# Reshaping a nanobody against a TfoX N-terminal domain protein

The starting design is a nanobody that sits with all three CDR loops and part of its framework against a bacterial TfoX N-terminal domain-containing protein. Every structure and binding outcome here is computed, not measured.

Target sequence: MAFDEVLAERIRDQLGDVDGVTGKRMFGGITFLVHGNMAAGVMGDDLIVRLGAPAVAPALAEPGTRVFDFTGRPMRNWIVVDGARLDDEDLARWLRAGVDFAGSLPPKQHEEKGGRDRPGHRRPHRSRLHKDL

Starting nanobody: QLQLVESGGGLVQPGGSLRLSCEASGFETTDYPTGWYRQAPGKQRELVAFIRLDHSQEYADSVKGRFTISRDNAKNTVYLQMNSLRPEDTAIYYCAALLVDGDDIDMYWGKGTPVTVSS

In silico complex, binder last:
Amino acid sequence: MAFDEVLAERIRDQLGDVDGVTGKRMFGGITFLVHGNMAAGVMGDDLIVRLGAPAVAPALAEPGTRVFDFTGRPMRNWIVVDGARLDDEDLARWLRAGVDFAGSLPPKQHEEKGGRDRPGHRRPHRSRLHKDL
Amino acid sequence: QLQLVESGGGLVQPGGSLRLSCEASGFETTDYPTGWYRQAPGKQRELVAFIRLDHSQEYADSVKGRFTISRDNAKNTVYLQMNSLRPEDTAIYYCAALLVDGDDIDMYWGKGTPVTVSS
């Protein structure tokens, strides 16, 4: 497969007590969502973290970080953290940052992507997010 | 409106070849990683191959050396050339694209095209 599954399991272990966590596979990686908002993930051998725009520049000043540009363009609210430098304490710190940012966003209320929930057309189904991990 | 339309599936004998096509509309395949998954009966959907914006390619170990992914930008189409087909390649093959909308990353799926490899 195209991503570090051991790192993905380390993330699952550290997120085990966070409510509303789900996972979504993608090409070359996996992302973890908090109440439907992406928080962090694994791309190749490295951690990706969603921080929001004001937190990105300070984070990129730290060693072992870089811009997330998997598609060929920078994704402004994300960073990559070198997986080889991630002990459990550093992983926990980055995951806390991503979870805190994702948890600050309005929860996503989609039942499924192809349904009647489009921008401006929402139906709440929040209770189902608490069961899936 | 976004669409991924697969074609080229069918019945083929072991050792044979097929070429799958995935024509995209509503977006350009040069803007998002695009590729193929497959799902055999009773199994989970698995990655087969994908191609990135910089033309780099990834393959599942089970298909390396037998399958080739390519992109024709003029036709907005991604191809999967499948050679030396085996019965275990029997599956529904799905085109997929990794769409990015602001901060969100999501997979968009085609309807699938069935491939059967049998004597």
């Amino acid at each position: 497969m195209a991503f570090d599954e051991v790192l993905a399991e380390r993330i699952r272990d550290q997120l085990g007590d966070v409510d509303g966590v789900t996972g979504k596979r993608m090409f070359g990686g996996i992302t973890f969502l908090v109440h439907g908002n992406m928080a962090a993930g694994v791309m190749g051998d490295d951690l990706i973290v969603r921080l929001g725009a004001p937190a990105v520049a300070p984070a990129l000043a730290e060693p072992g970080t870089r811009v997330f540009d998997f598609t060929g363009r920078p994704m402004r609210n994300w960073i990559v953290v070198d997986g080889a430098r991630l002990d459990d304490e550093d992983l926990a710190r980055w995951l806390r940052a991503g979870v805190d940012f994702a948890g600050s966003l309005p929860p996503k209320q989609h039942e499924e992507k192809g349904g009647r929930d489009r921008p401006g057309h929402r139906r709440p189904h929040r209770s189902r997010l608490h069961k899936d991990l | 409106q976004l669409q991924l339309v697969e074609s080229g599936g069918g019945l083929v004998q072991p050792g044979g070849s097929l070429r799958l096509s995935c024509e995209a509309s509503g977006f350009e395949t040069t803007d998002y990683p695009t590729g193929w998954y497959r799902q055999a009966p009773g199994k989970q959907r698995e990655l087969v191959a994908f191609i990135r914006l910089d033309h780099s390619q990834e393959y599942a170990d089970s298909v390396k050396g037998r399958f080739t992914i390519s992109r024709d930008n003029a036709k907005n189409t991604v191809y999967l050339q499948m050679n030396s087909l085996r019965p275990e390649d029997t599956a529904i093959y799905y085109c997929a694209a990794l769409l990015v909308d602001g901060d969100d990353i999501d997979m968009y799926w085609g309807k699938g095209t069935p491939v059967t490899v049998s004597s």

Numbering runs sequentially along each chain, without an antibody scheme. Nanobody Pro33, Tyr37, Leu47, Phe50, Leu98 and Met107 surround target Phe27, a loop residue. In CDR3, Asp103, Asp104 and Asp106 form salt bridges with target Arg50, Lys108 and Lys24, respectively. Each step mutates the template, meaning the best nanobody so far.

## Step 1: Val100→Ile/Asp104→Ile/Ile105→Tyr/Met107→Asp

Q: In CDR3, Val100, Ile105 and Met107 together cover target Met26, Phe27, Met38 and Met75, while Asp104 pairs with target Lys108. Do these mutations improve predicted binding, or are they a liability?

A: They are a major liability, and the template stays. No reliable pose emerges, so contacts cannot explain the loss.

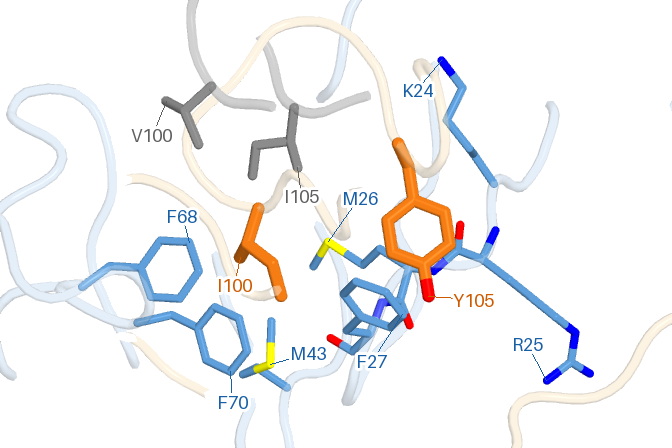
Ile105→Tyr/Val100→Ile laid onto the earlier pose near target Met26, Phe27 and Phe70, with old side chains gray, new ones orange and target residues blue. Dashes in these pictures mark polar contacts in a single prediction; the text follows the consensus of the predictions, so the two can differ.

## Step 2: Thr29→Ile/Pro33→Val/Asp104→Asn/Ile105→Met

Q: In CDR1, Thr29 has no lasting contact and Pro33 meets target Phe27, Phe70 and Thr71. Asp104 pairs with target Lys108, and Ile105 touches target Met26, Met38 and Met75. Before I order this variant, does it hurt predicted binding?

A: No, it helps, and it becomes the template. In a shifted pose, Val33 keeps proline's partners, Asn104 hydrogen-bonds to target Lys108, and Met105 adds target Phe68 and Trp78. The longer, flexible methionine may reach further into this hydrophobic patch, though its effect is not isolated.

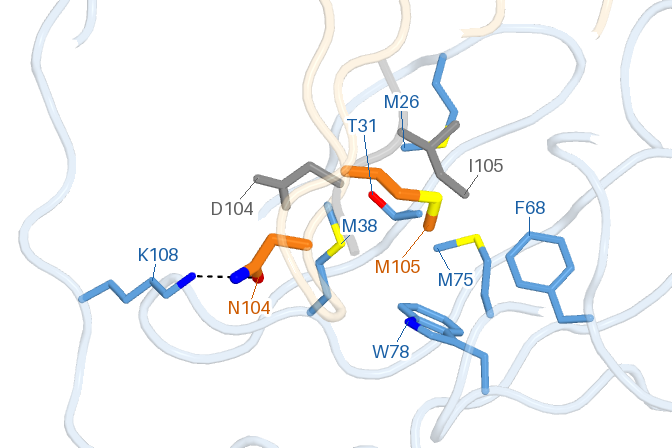
Ile105→Met/Asp104→Asn with target Met38, Phe68, Trp78 and Lys108.

## Step 3: Arg52→His/Gly102→Ile

Q: Arg52 in CDR2 lies against target Phe70 and hydrogen-bonds to its backbone; Gly102 in CDR3 has no regular partner. Is this variant expected to bind worse?

A: Yes, worse, so it is dropped. The pose moves, His52 touches target Thr71 without the hydrogen bond, and Ile102 only grazes target Met75. Histidine may be too short to stand in for arginine.

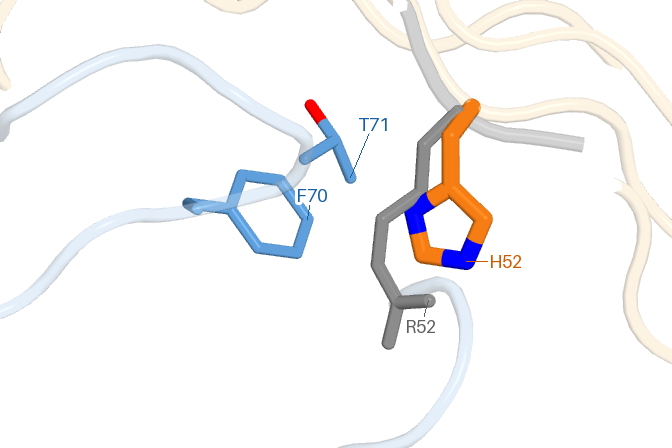
Arg52→His beside target Phe70 and Thr71.

## Step 4: Phe50→Tyr/Arg52→Asn/Glu58→Tyr/Met105→Trp

Q: In CDR2, Phe50 contacts target Phe27 and Phe70, Arg52 bonds to the latter's backbone, and Glu58 brushes target Met1. Met105 occupies the hydrophobic patch. Is this set a predicted gain or a liability?

A: A liability; the template stands. Asn52 keeps the backbone bond and Trp105 adds target Thr31 and Ile48, but neither Tyr50 nor Asn52 rests against target Phe70. Uncovering that ring may outweigh the new contacts.

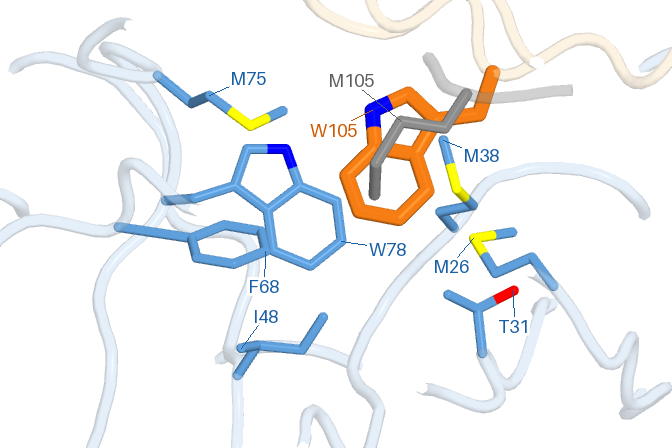
Met105→Trp among target Thr31, Met38, Ile48, Phe68 and Trp78.

## Step 5: Phe50→Tyr/Asp106→Glu

Q: Phe50 sits against target Phe27 and Phe70, and CDR3's Asp106 pairs with target Lys24. Before these go on the order sheet, do they hurt modelled binding?

A: No, they are essentially neutral, and the template is unchanged. Tyr50 keeps both rings and adds target Met1, while Glu106 loses the salt bridge. The effects may cancel, or both may be small.

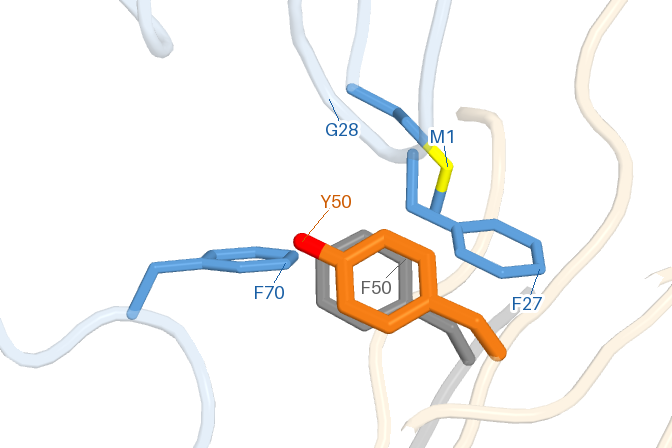
Phe50→Tyr with target Met1, Phe27, Gly28 and Phe70.

## Step 6: Leu98→Ile/Met105→Ile

Q: Leu98 in CDR3 touches target Met26, Phe27 and Phe70; Met105 spans target Met26, Met38, Phe68, Met75 and Trp78. Is this variant predicted to bind worse?

A: Yes, far worse, and it is discarded. Ile98 keeps leucine's partners, but Ile105 retains only target Met38. The pose shifts, and Asp103 loses its backbone hydrogen bond to target Trp78. Two side chains branching close to the backbone probably fit this loop poorly.

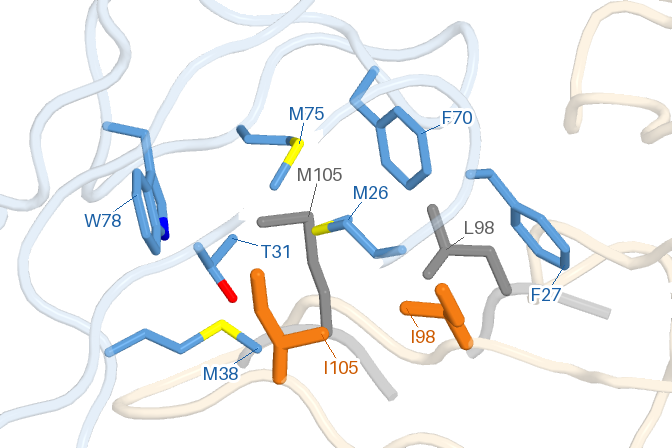
Met105→Ile/Leu98→Ile with target Met26, Phe27, Met38 and Phe70.

## Step 7: Ala96→Val/Leu98→Val/Leu99→Val/Asp103→Ser

Q: In CDR3, Ala96 and Leu98 flank target Phe27, Leu99 has no stable contact, and Asp103 bonds to target Arg50, Asn77 and Trp78. Do these mutations improve computed binding or set it back?

A: They set it back and are not kept. Ser103 offers target Arg50 a hydrogen bond in place of a salt bridge, and Val98 no longer reaches target Met26. Lost charge and shorter reach could both contribute.

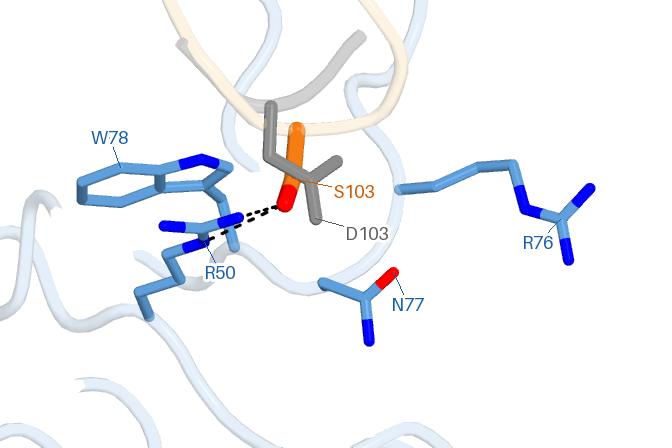
Asp103→Ser near target Arg50, Asn77 and Trp78.

## Step 8: Val100→Phe/Asp101→Thr

Q: Val100 touches only target Met75, and its CDR3 neighbour Asp101 has no steady partner. Before I order the pair, does predicted binding suffer?

A: No, it improves, making this the template. Phe100 contacts target Met26, Met38, Phe68, Phe70, Met75 and Trp78, while Thr101 skims that same Met75. The pose adjusts, and Gly102 gains a backbone hydrogen bond to target Trp78. An aromatic ring plausibly suits these pliable methionines and neighbouring rings, although removing Asp101's charge may also help.

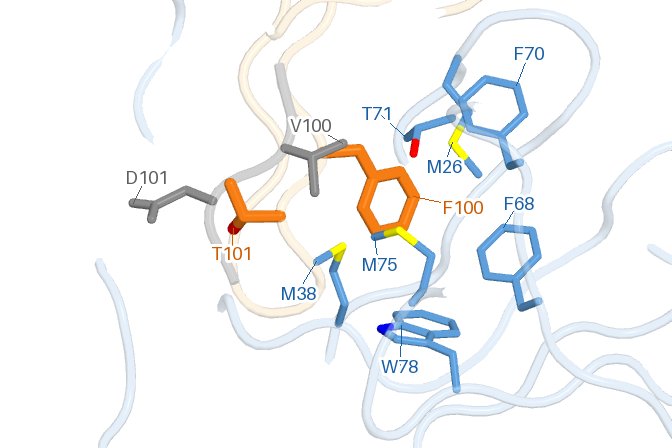
Val100→Phe/Asp101→Thr with target Met38, Phe68, Phe70, Met75 and Trp78.

## Step 9: Val33→Ile/Leu53→Ile

Q: Val33 meets target Phe27, Phe70 and Thr71. Leu53 in CDR2 lies along target Thr71 and Arg73, bonding backbone to backbone with the threonine. Should we expect this variant to bind worse?

A: Yes, much worse, so the template remains. Ile33 keeps valine's partners, but Ile53 loses the backbone bond and target Arg73. This target loop seems sensitive to shape even when the chemistry hardly changes.

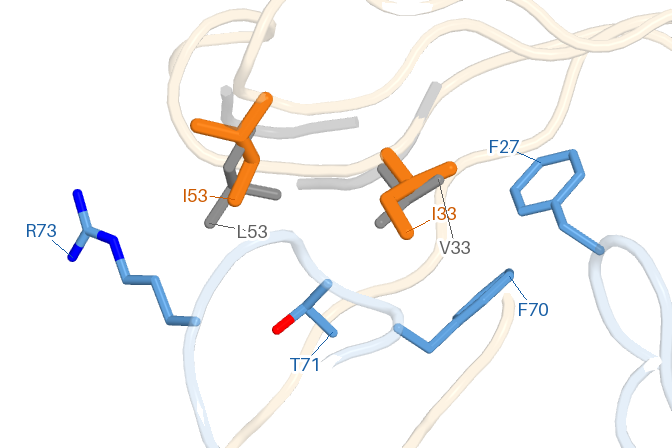
Val33→Ile/Leu53→Ile against target Phe27, Phe70, Thr71 and Arg73.

## Step 10: Thr30→Ser/Asp31→Tyr/Leu98→Phe/Phe100→His

Q: In CDR1, Thr30 grazes target Arg73 and Asp31 forms a salt bridge with it. Leu98 touches target Phe27 and Phe70, and Phe100 fills the hydrophobic patch. Is this a predicted improvement or a liability?

A: A severe liability, and it is set aside. The pose changes and the salt bridge disappears. Phe98 gains neighbours, but His100 reaches only target Thr71 and Met75. Polar histidine likely suits the patch less well, and Phe98 may crowd it.

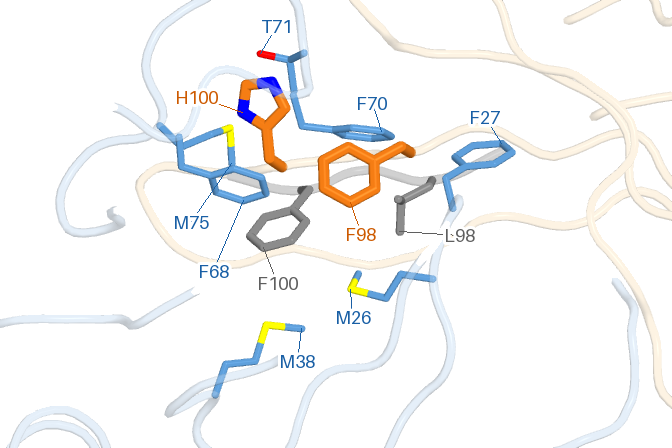
Phe100→His/Leu98→Phe with target Met26, Phe27, Phe70, Thr71 and Met75.

## Step 11: Glu58→Asn/Asn104→Glu

Q: Glu58 rests on target Met1, and Asn104 hydrogen-bonds to target Lys108. Before I add these to an order, do they hurt computed binding?

A: Yes, badly, and neither is kept. Glu104 forms salt bridges with target Arg50 and Lys108, but the pose shifts, Phe100 leaves target Met26 and Met38, and Asn58 scarcely reaches target Met1. The new charge pairs may come at the expense of hydrophobic packing.

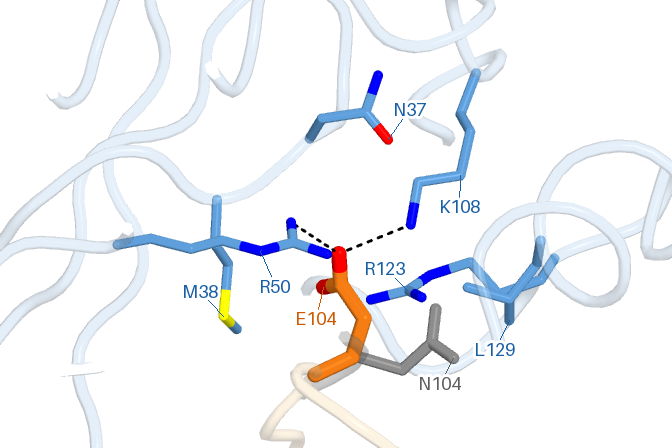
Asn104→Glu near target Met38, Arg50 and Lys108.

## Step 12: Ala96→Ile/Leu98→Phe/Phe100→Ile/Thr101→Ile

Q: Ala96 and Leu98 border target Phe27, Phe100 sits in the hydrophobic patch, and Thr101 brushes target Met75. Is this variant modelled to bind worse?

A: Yes, far worse; the template holds. With no dependable pose, the cause is unclear, though hydrophobicity alone appears insufficient in CDR3.

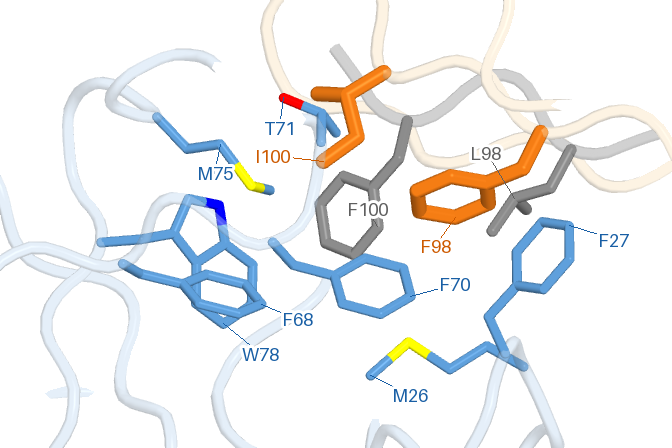
Phe100→Ile/Leu98→Phe with target Met26, Phe27, Phe70 and Met75.

## Step 13: Val33→Asn/Arg52→His/Ala97→Ile/Met107→Phe

Q: Val33, Met107 and, faintly, Ala97 touch target Phe27, while Arg52 bonds to the backbone of target Phe70. Do these mutations help or harm predicted binding?

A: They harm it greatly and are dropped. The pose is too uncertain to show which mutation is responsible.

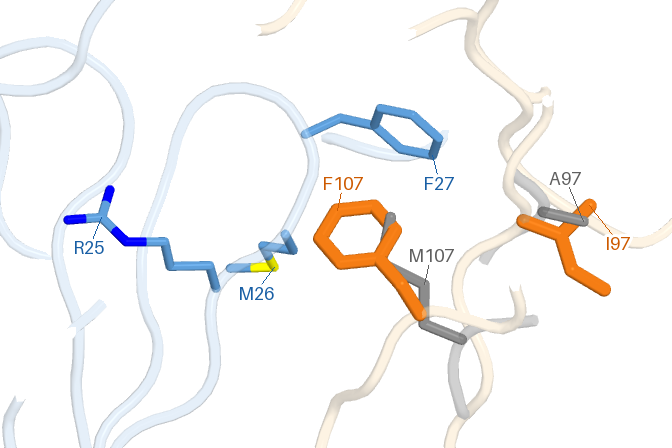
Met107→Phe/Ala97→Ile laid onto the earlier pose beside target Arg25, Met26 and Phe27.

## Step 14: Phe50→Val/Ala96→Val/Gly102→Leu/Asp103→Met

Q: Phe50 covers target Met1, Phe27 and Phe70, and Ala96 also meets target Phe27. Gly102 makes a backbone bond to target Trp78, and Asp103 pairs with target Arg50. Before ordering, should I expect binding to suffer?

A: Yes, heavily, so the template stays. Val50 loses target Phe70, Leu102's backbone bond switches to target Arg50, and the salt bridges from nanobody positions 31 and 103 vanish. Reduced ring packing and charge pairing probably share the blame.

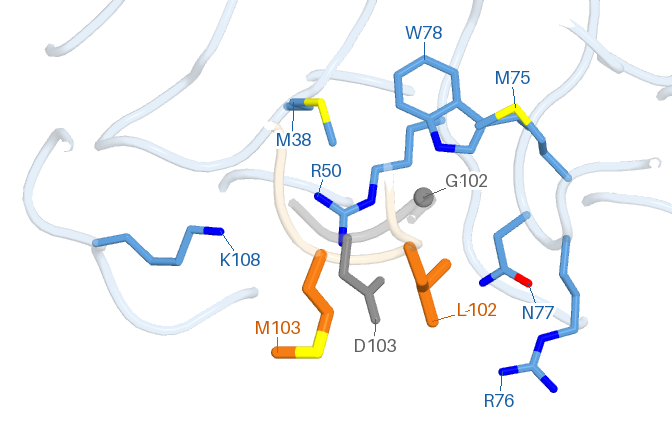
Gly102→Leu/Asp103→Met with target Arg50, Asn77, Trp78 and Lys108.

## Step 15: Asp54→Asn/Asn104→Ile

Q: Asp54 in CDR2 touches target Gly72, and Asn104 bonds to target Lys108. Is this variant predicted to bind worse?

A: No, about equally, and the template is retained. Asn54 keeps its contact, while Ile104 gives up the hydrogen bond and just brushes target Met38. That bond appears dispensable.

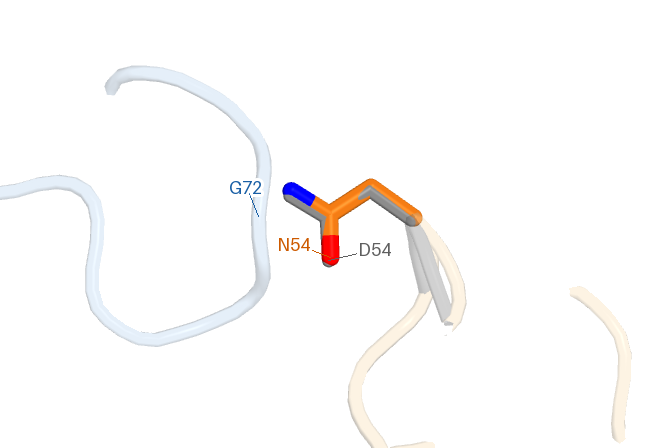
Asp54→Asn beside target Gly72.

## Step 16: Gly102→Asp/Met107→Asp

Q: Gly102 contributes a backbone bond to target Trp78, and Met107 leans on target Phe27. Do two aspartates improve predicted binding, or are they a liability?

A: They improve it and join the template. Asp102 keeps that bond, adds a backbone bond to target Arg50, and hydrogen-bonds to the backbone of target Arg76 and Asn77. Asp107 forms salt bridges with target Lys24 and Arg116. Both acids seem suited to these basic surroundings, though neither is tested alone. Met107→Asp also appears in step 1, so its companions or the earlier template may explain that loss.

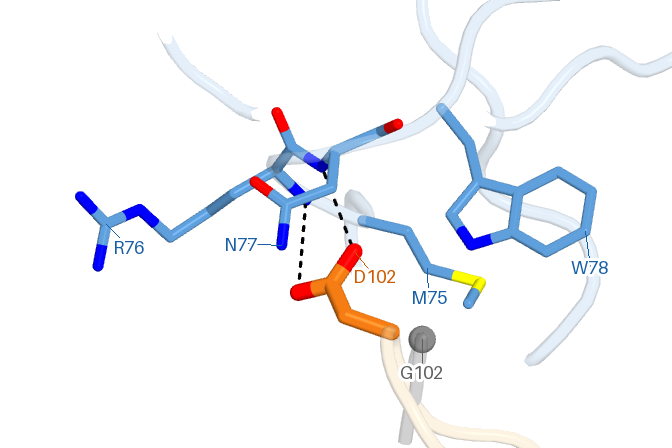
Gly102→Asp with target Met75, Arg76, Asn77 and Trp78.

## Step 17: Leu53→Gly/Asp54→Gly/Thr101→Asn/Tyr108→Lys

Q: Leu53 and Asp54 line target Thr71, Gly72 and Arg73. In CDR3, Thr101 skims the hydrophobic patch and Tyr108 has no lasting contact. Before I order this set, does it hurt modelled binding?

A: Yes, sharply, and it is rejected. Gly53 keeps the backbone bond to target Thr71, but packing at both glycine positions is lost, the pose moves, and Asp31 parts from target Arg73. Adjacent glycines may leave CDR2 too loose.

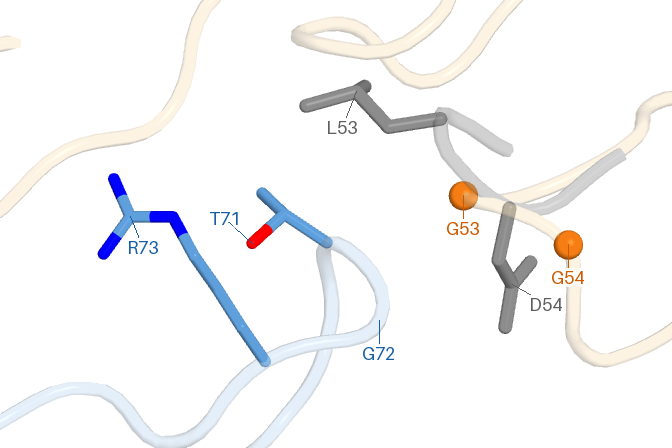
Leu53→Gly/Asp54→Gly against target Thr71, Gly72 and Arg73.

## The resulting design and what the target wants

The best design comes from step 16 and carries Thr29→Ile/Pro33→Val/Val100→Phe/Asp101→Thr/Gly102→Asp/Asp104→Asn/Ile105→Met/Met107→Asp. It is predicted to bind far better than the start, with a confidently modelled interface.

Final nanobody: QLQLVESGGGLVQPGGSLRLSCEASGFEITDYVTGWYRQAPGKQRELVAFIRLDHSQEYADSVKGRFTISRDNAKNTVYLQMNSLRPEDTAIYYCAALLFTDDNMDDYWGKGTPVTVSS

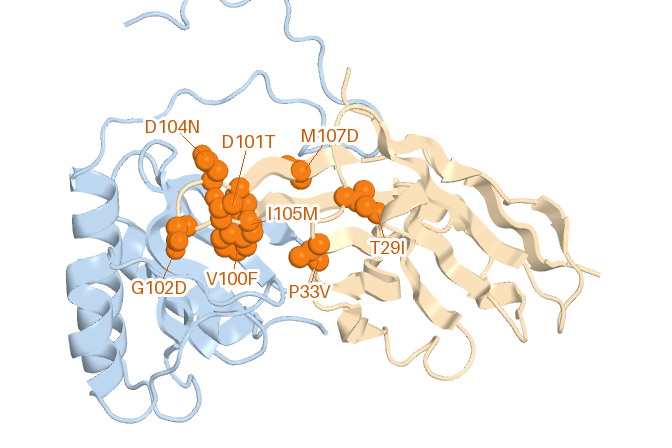
The final complex, with the target pale blue, the nanobody pale orange and side chains that differ from the start as orange spheres.

The predictions favor a closely fitted hydrophobic centre. Nanobody Val33, Tyr37, Leu47, Ala96, Leu98 and an aromatic residue at 50 enclose target Phe27. Phenylalanine at 100 covers target Met38, Phe68, Phe70, Met75 and Trp78, with a flexible methionine at 105 alongside.

Around that centre, they favor acids at particular sites: Asp31 facing target Arg73, Asp102 at the backbone of target Arg76 and Asn77, Asp103 facing target Arg50, and Asp107 facing target Lys24 and Arg116. Nanobody Arg52 and Leu53 hold the backbone of target Phe70 and Thr71, while position 104 tolerates either asparagine or isoleucine.

Because mutations come in groups, the cautions are inferences. The predictions disfavor variants that replace nanobody Arg52, Leu53, Leu98, Phe100 or Asp103, or that put glutamate at 104. They favor added contacts mainly when the existing fit around the target's aromatic rings and methionines largely survives.